# Editing a nanobody against a Flavobacterium PH domain protein

A tyrosine in a loop is the most distinctive residue of this site, offering a broad aromatic ring and a polar hydroxyl. It belongs to a Pleckstrin Homology (PH) domain-containing protein from Flavobacterium, and the binder was a nanobody of 118 residues. All structures and binding effects described here were inferred by computation, and none was observed experimentally.

Target sequence: MKTHKSLYNITIAAIKRHAMHPETWLYSKIISTPEAEGFDLDSEELPVFLIESEVAKTLVTTRRIIETSIGNSKQTLITEIQSTDYGLFKGDINKPDLSDFKIITINNNSITFQFETGKASIGLIYAINTLRKLHKH

Starting nanobody: QVQLVESGGGLVQPGGSLRLSCVASGFTSDLAILNWFRQAPGKEREFVAGVLLFVGNPYYADSVKGRFTVSRDDAKNTVYLQMNSLKPEDTGVYYCKRYDFPTDESLWGQGTQVTVSS

A model of the two together, with the target as the first chain:
């Protein structure tokens, strides 16, 4: 059994090892607890990665992915992710933009979340993939 | 001294199959994207299919979805494009392109000709 602190430490290390100039990302941050204010996190649940735009805030935590927008909130548990679809990576990686990625849950439901394309997407992908691997152990 | 080498092109009848290979050498990480493009004479290169090498997540253009499959053999540093139910409009030179996140550089292979004709 892994604690939230253990999940956090391992996941942050994986993101930072592969992050490329995170200071230049437009919407995305590798984050800590104070930057997750406005989210109602569970006891010991820790934030990992934030995508903030004018339309929504999307947070990856040690337990789930949460996105809030005006009048809307959606989430999915890391343990319920069957597959992820980050779309097409055919374009110019140096022109980041806001897009959506899709999660298929173990119940075959489809949920979309915003993400920043380009180099920041590596941070998001490592956040989700590392947490998925850790939750299976 | 990085390289990409395509192979497996050829002449095939409509409805036939081909498997293209893209062999990568000299790369030190899989933090990269590998895409297949094709170009018919007088046309621009168009995206066909690709994969996030560090995740293994394939993706496809609508025109080939369900007919083409991307797969890989990590021990051989090879990405495959399995092309089934080929049509004359699939004719062109097929290129693999690798974008390397750490160096921010793209590399193109030299291409392999695929001709689908009756």
């Amino acid at each position: 059994m892994k604690t939230h602190k253990s999940l956090y430490n391992i996941t942050i290390a994986a993101i930072k090892r592969h992050a490329m100039h995170p200071e230049t990302w437009l919407y995305s941050k590798i984050i800590s607890t104070p930057e997750a204010e406005g989210f109602d996190l569970d006891s010991e649940e820790l934030p990992v990665f934030l995508i903030e735009s004018e339309v929504a805030k999307t947070l990856v935590t040690t337990r789930r992915i949460i996105e809030t927008s005006i009048g809307n909130s959606k989430q999915t548990l890391i343990t319920e992710i069957q597959s992820t679809d980050y779309g097409l990576f055919k374009g110019d990686i140096n022109k980041p933009d806001l897009s959506d990625f899709k999660i298929i849950t173990i119940n075959n439901n489809s949920i979309t979340f915003q993400f920043e394309t380009g180099k920041a997407s590596i941070g998001l992908i490592y956040a989700i993939n590392t947490l998925r691997k850790l939750h299976k152990h | 001294q990085v390289q990409l080498v395509e192979s497996g092109g050829g002449l095939v009848q409509p409805g036939g199959s081909l498997r293209l290979s893209c062999v990568a050498s000299g790369f030190t990480s899989d933090l990269a994207i590998l895409n297949w493009f094709r170009q018919a004479p007088g046309k621009e290169r168009e995206f066909v299919a690709g994969v996030l090498l560090f995740v293994g997540n394939p993706y496809y253009a609508d025109s080939v979805k369900g007919r083409f499959t991307v797969s890989r053999d990590d021990a051989k540093n090879t990405v495959y494009l399995q092309m089934n139910s080929l049509k004359p409009e699939d004719t062109g030179v097929y290129y693999c392109k690798r974008y390397d996140f750490p160096t921010d550089e793209s590399l193109w292979g030299q291409g392999t000709q695929v001709t689908v004709s009756s």

Numbering runs sequentially along each chain, without an antibody scheme. On the target, a strand at Ser83 to Asp85 led into the loop carrying Tyr86 and Phe89, while a helical stretch presented Ile122, Ile125, Tyr126, Asn129 and Arg132. Every edit was made in the nanobody, and each mutant was compared with the current lead, the best design up to that point.

## Glycine 56 to aspartate, proline 58 to glutamine, serine 106 to threonine

With these three edits, computed binding went up sharply. None of the original residues had held a steady contact. In the binder's CDR2, Gln58 now made a backbone hydrogen bond to target Ser83, and Asp56 grazed Asn129 and Arg132. In CDR3, Thr106 brushed target Gly91 and Asp92.

The whole pose also shifted. Binder Leu52 moved from target Phe89 to Tyr86, binder Val55 settled against Tyr126 and Asn129, and binder Tyr59 left Leu88 and Phe89. The gain may have come from this reseating, though no single edit could be credited. The mutant became the current lead.

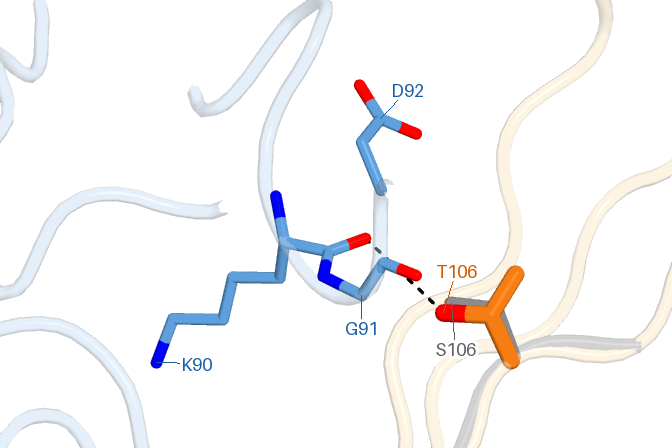
Serine 106 to threonine near target Lys90, Gly91 and Asp92, with the old binder laid onto the new pose, the old side chain gray, the new one orange and target residues blue. In every panel, a dashed line is a polar contact in that particular model; the text goes by what most predictions agree on, which may be fewer bonds.

## Leucine 52 to isoleucine, aspartate 56 to glycine, threonine 106 to serine

This mutant was inferior by the score and was set aside. Binder Ile52 lay against target Tyr86 and Ile125, as leucine had. Gly56 lost the aspartate's faint contacts, and Ser106 brushed only target Asp92. Binder Asn57 and Gln58 also lost their hydrogen bonds to target Arg132 and Ser83, respectively, suggesting that CDR2 had loosened.

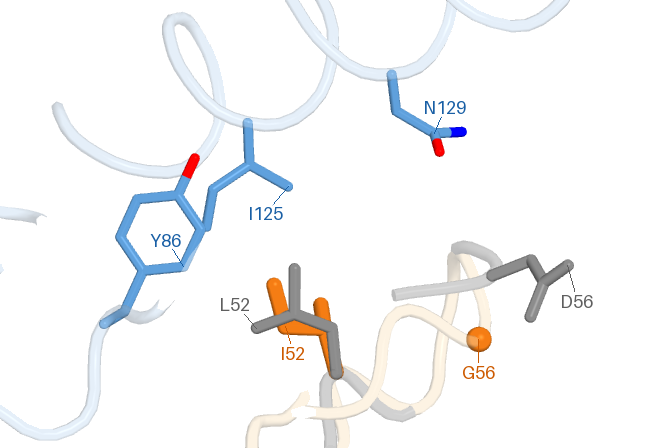
Leucine 52 to isoleucine and aspartate 56 to glycine, with target Tyr86, Ile125 and Asn129.

## Phenylalanine 54 to valine

This CDR2 edit was computed to be strongly unfavorable, and the current lead stayed. Binder Phe54 had rested across Ile122, Ile125 and Tyr126 on the target helix, whereas the mutant could not be placed reliably. Valine is hydrophobic too, but was probably too small to cover that patch.

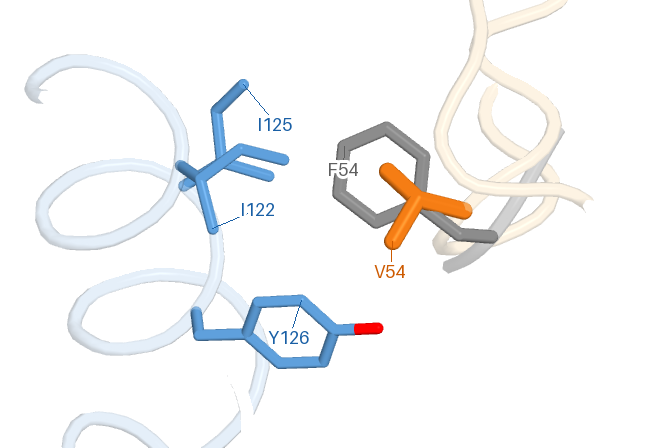
Phenylalanine 54 to valine beside target Ile122, Ile125 and Tyr126.

## Asparagine 35 to serine, valine 55 to threonine, tyrosine 99 to glutamine

The modelled interface deteriorated severely, and the edits were dropped. Binder Val55 had lain against target Ile125, Tyr126 and Asn129, and binder Tyr99 against Phe89, while binder Asn35 made only glancing contacts. No trustworthy pose emerged. Making two packing residues more polar plausibly hurt, although the three effects could not be separated.

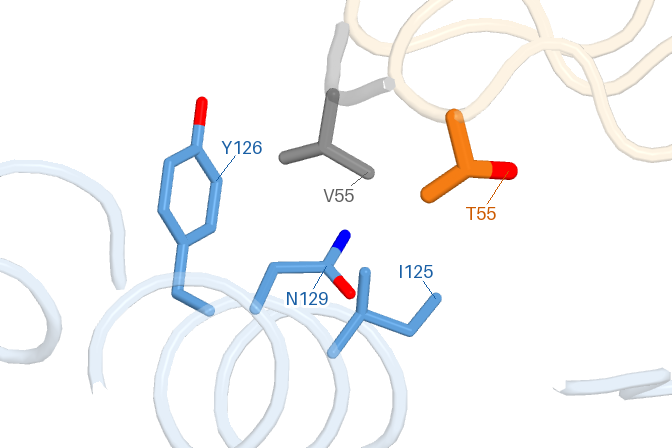
Valine 55 to threonine beside target Ile125, Tyr126 and Asn129.

## Aspartate 104 to valine

Computed binding fell steeply with valine at this CDR3 position, so it was discarded. Binder Asp104 had formed a salt bridge with target Lys95, and the mutant had no dependable pose. A short, branched side chain may have offered nothing in exchange for the contact it removed.

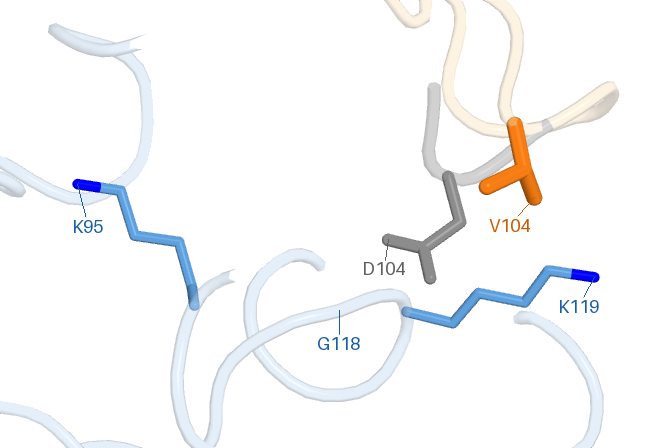
Aspartate 104 to valine near target Lys95, Gly118 and Lys119.

## Tyrosine 59 to phenylalanine

Phenylalanine here in CDR2 was inferior by the score and was not kept. The ring still lay on target Thr84 and Asp85 and also reached Tyr86, but binder Asn57 lost its hydrogen bond to target Arg132. The hydroxyl may have suited this polar strand, though the contacts showed no direct role for it.

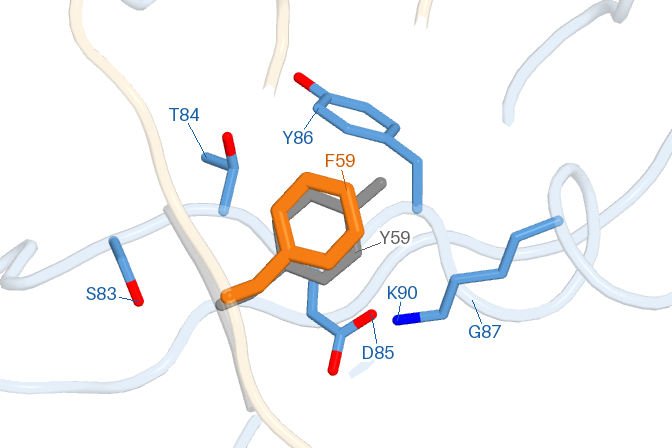
Tyrosine 59 to phenylalanine beside target Thr84, Asp85 and Tyr86.

## Aspartate 56 to asparagine, asparagine 57 to glutamine, threonine 106 to serine

Together these conservative edits were computed to be highly unfavorable, and none was retained. Binder Asn57 had packed against target Thr84 and hydrogen-bonded to its backbone, its side chain and Arg132. Gln57 kept only the bonds to Thr84, perhaps because its extra carbon misplaced the amide. Binder Asn56 and Ser106 held no steady contacts, and the binder also lost its links to target Ser83 and Phe89. Any of the edits could have contributed.

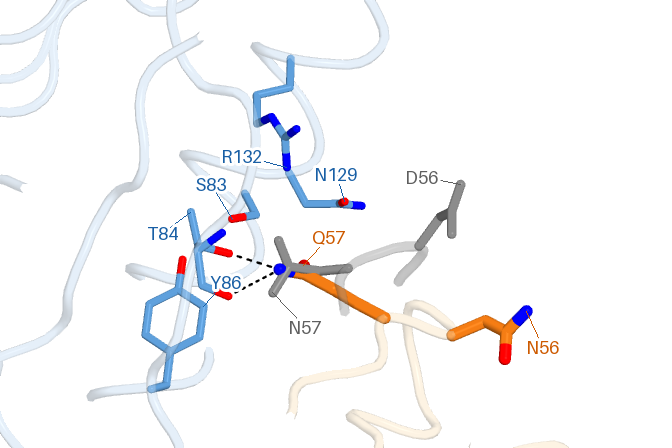
Asparagine 57 to glutamine and aspartate 56 to asparagine, with target Thr84, Asn129 and Arg132.

## Tyrosine 99 to phenylalanine

Computed binding went down when this CDR3 hydroxyl was removed, and the current lead kept its tyrosine. Binder Phe99 preserved the packing on target Phe89 and added Gly91, so the contacts did not explain the decline.

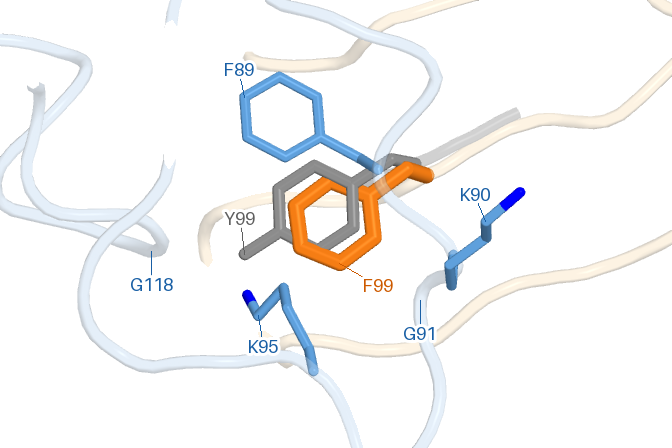
Tyrosine 99 to phenylalanine near target Phe89, Lys90 and Gly91.

## Leucine 52 to isoleucine

With this edit alone, the modelled interface improved, and the mutant became the current lead. Binder Ile52 touched the same target residues as leucine, Tyr86 and Ile125. The differences lay elsewhere: binder Tyr99 gained packing on target Gly118 and a hydrogen bond to the Lys119 backbone, and binder Phe101 met Lys119. Contacts with target Phe89 and Tyr126 thinned.

Isoleucine branches closer to the backbone, which may have subtly reseated the binder. Its earlier setback therefore probably reflected the accompanying edits at 56 and 106.

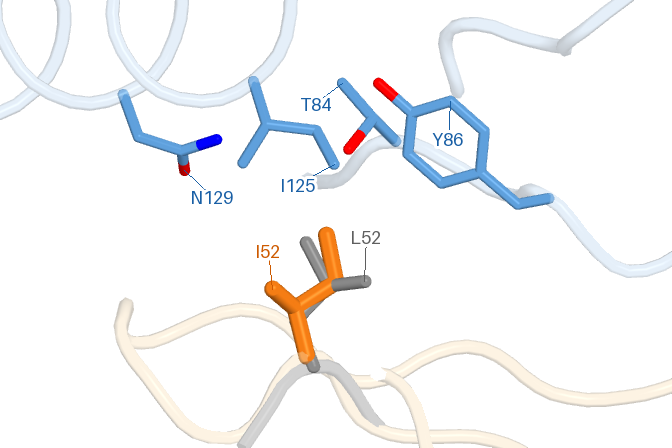
Leucine 52 to isoleucine with target Tyr86 and Ile125.

## Asparagine 57 to glutamate, tyrosine 59 to glutamate, tyrosine 99 to serine

This mutant was far inferior by the score and was abandoned. It gave no credible pose. Binder Asn57 and Tyr59 had held the target around Thr84, and binder Tyr99 had engaged Gly118 and Lys119. Losing two rings while adding negative charges near target Asp85 could explain the result, without singling out one edit.

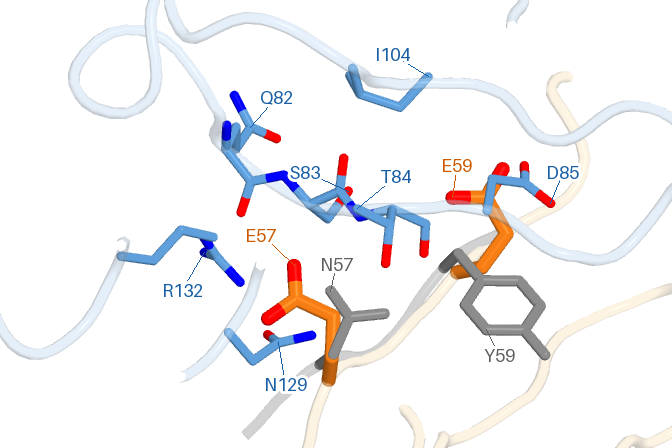
Asparagine 57 to glutamate and tyrosine 59 to glutamate, laid onto the earlier design's pose, near target Thr84, Asp85 and Arg132.

## Isoleucine 52 to glycine

Glycine caused a large drop in computed binding, so isoleucine remained. Binder Ile52 had bridged target Tyr86 and Ile125, and without it the pose was uncertain. Removing the side chain probably left a hydrophobic gap and made CDR2 more flexible.

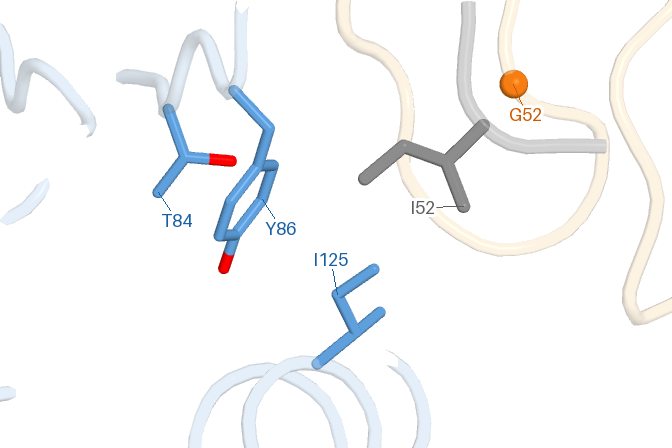
Isoleucine 52 to glycine near target Thr84, Tyr86 and Ile125.

## Asparagine 35 to tyrosine, isoleucine 52 to proline, asparagine 57 to aspartate

The modelled interface deteriorated greatly, leaving the current lead in place. In a shifted pose, binder Tyr35 in CDR1 reached target Leu88, where asparagine had only grazed Tyr86. Binder Pro52 made no steady contact, giving up Tyr86 and Ile125. Binder Asp57 formed a salt bridge with target Arg132 but lost the hydrogen bond to the Thr84 backbone. The new contacts apparently did not offset the losses.

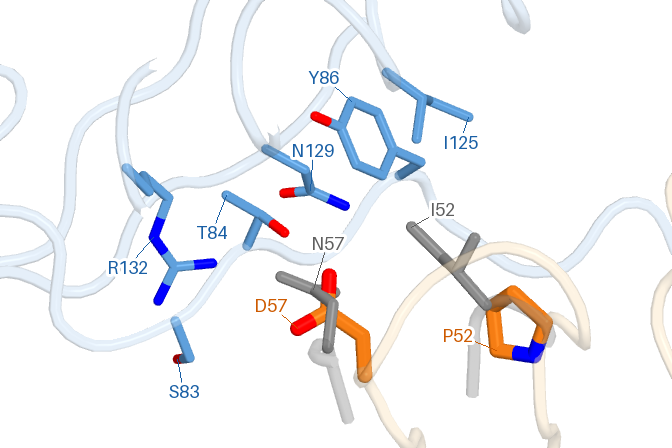
Asparagine 57 to aspartate and isoleucine 52 to proline, with target Thr84, Tyr86, Ile125 and Arg132.

## Lysine 97 to arginine

This CDR3 edit left computed binding about level and was not adopted. Lysine had skimmed the target loop from Phe89 to Asp92, whereas arginine hydrogen-bonded to the backbone of Leu88 and Lys90. Packing on target Phe89 increased, but binder Asn57 lost its bond to Arg132 and binder Phe47 left Gly87. Gains and losses seemed to cancel.

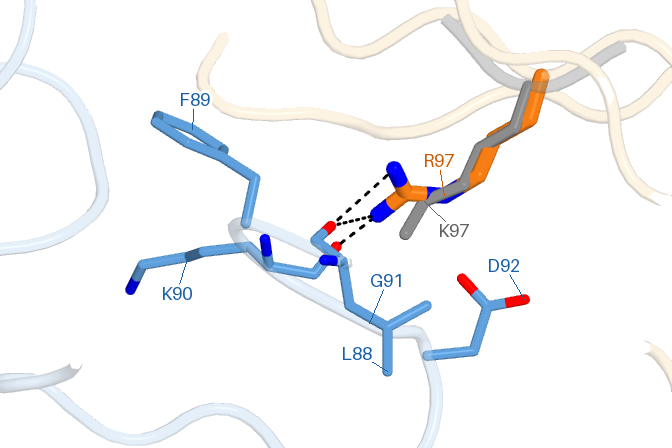
Lysine 97 to arginine beside target Leu88, Phe89 and Lys90.

## Leucine 31 to serine, isoleucine 33 to phenylalanine, phenylalanine 54 to tyrosine

The combination was computed to be very unfavorable and went no further. In CDR1, Leu31 had rested on target Met20 and Ile33 had just reached Ile125, while binder Phe54 covered the helix patch. The mutant yielded no reliable pose. Lost packing, crowding or a buried hydroxyl were all possible causes.

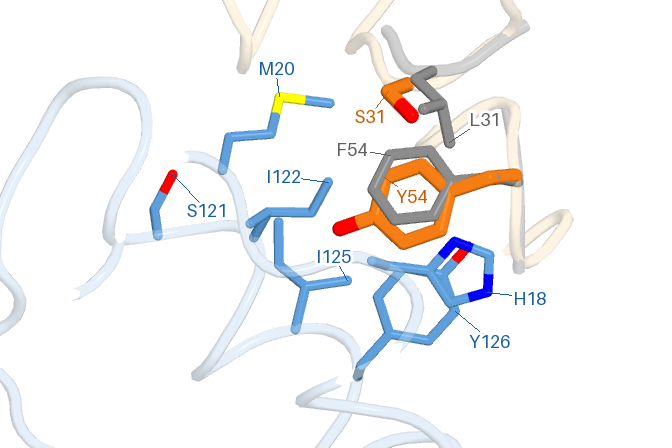
Phenylalanine 54 to tyrosine and leucine 31 to serine, laid onto the earlier design's pose, near target Met20, Ile122, Ile125 and Tyr126.

## Asparagine 57 to aspartate

On its own, aspartate was markedly inferior by the score, and asparagine stayed. Binder Asp57 again formed a salt bridge with target Arg132 and kept a hydrogen bond to Thr84, but lost the packing and backbone bond there. Binder Val55 and Tyr59 also shed contacts. Asparagine's amide can donate a hydrogen bond and a carboxylate cannot, which may have mattered more than pairing charges.

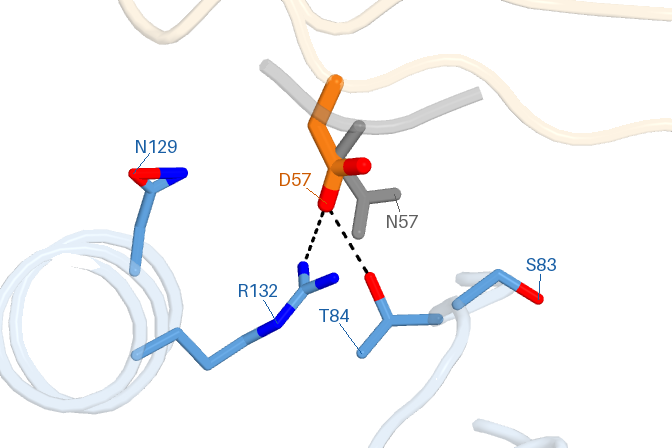
Asparagine 57 to aspartate with target Thr84 and Arg132.

## Aspartate 104 to tyrosine

Computed binding went up with tyrosine, and this mutant became the current lead. Binder Asp104 had paired with target Lys95 and touched Lys119. Tyr104 gave up the salt bridge and lay against Gly118 and Lys119. Binder Asn35 gained a hydrogen bond to the target Tyr86 backbone, while binder Tyr99 regained Phe89 and moved its hydrogen bond to the Gly118 backbone.

The salt bridge was thus replaceable. A broad ring could plausibly cover the glycine and the lysine's carbon chain, which valine, tried in an earlier lead, may have been too small to do.

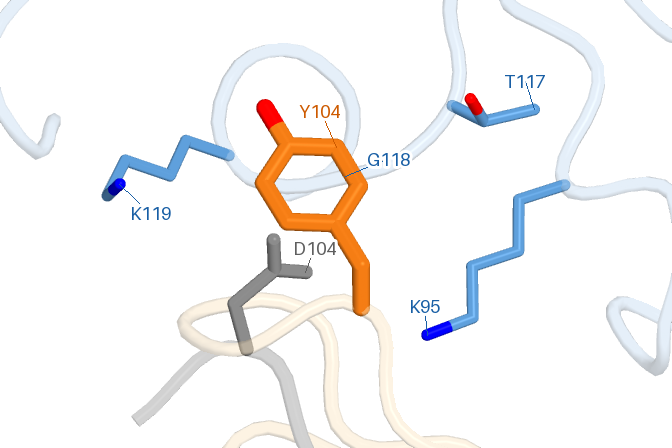
Aspartate 104 to tyrosine near target Lys95, Gly118 and Lys119.

## What this target wants from a binder

The best design carried five edits: leucine 52 to isoleucine, glycine 56 to aspartate, proline 58 to glutamine, aspartate 104 to tyrosine and serine 106 to threonine. It was far superior to the start by the score, with a confidently predicted interface.

Final nanobody: QVQLVESGGGLVQPGGSLRLSCVASGFTSDLAILNWFRQAPGKEREFVAGVILFVDNQYYADSVKGRFTVSRDDAKNTVYLQMNSLKPEDTGVYYCKRYDFPTYETLWGQGTQVTVSS

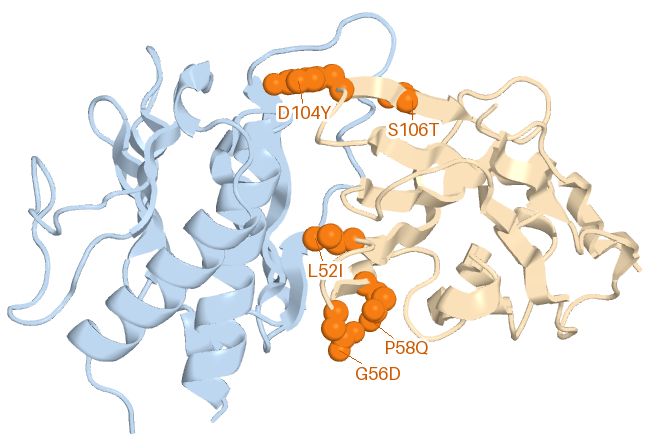
The final complex, with the target pale blue, the binder pale orange and side chains that differ from the start as orange spheres.

The predictions favored a hydrophobic centre in CDR2, with binder Ile52 bridging target Tyr86 and Ile125, Phe54 spanning Ile122, Ile125 and Tyr126, and Val55 alongside. At the target strand, they favored a short, neutral amide at binder 57, bonded to Thr84 and Arg132, and a tyrosine at 59.

In CDR3, they favored tyrosines at 99 and 104 around target Gly118 and Lys119. Binder Phe101 also lay against the helix, though it was never varied. Position 97 accepted either lysine or arginine beside the target loop's backbone. Binder Asp56, Gln58 and Thr106 were supported only as a group.

The predictions argued against shrinking binder 52 or 54, putting valine at 104, removing the hydroxyl at 59 or 99, and making 57 acidic, even with target Arg132 close enough for a salt bridge.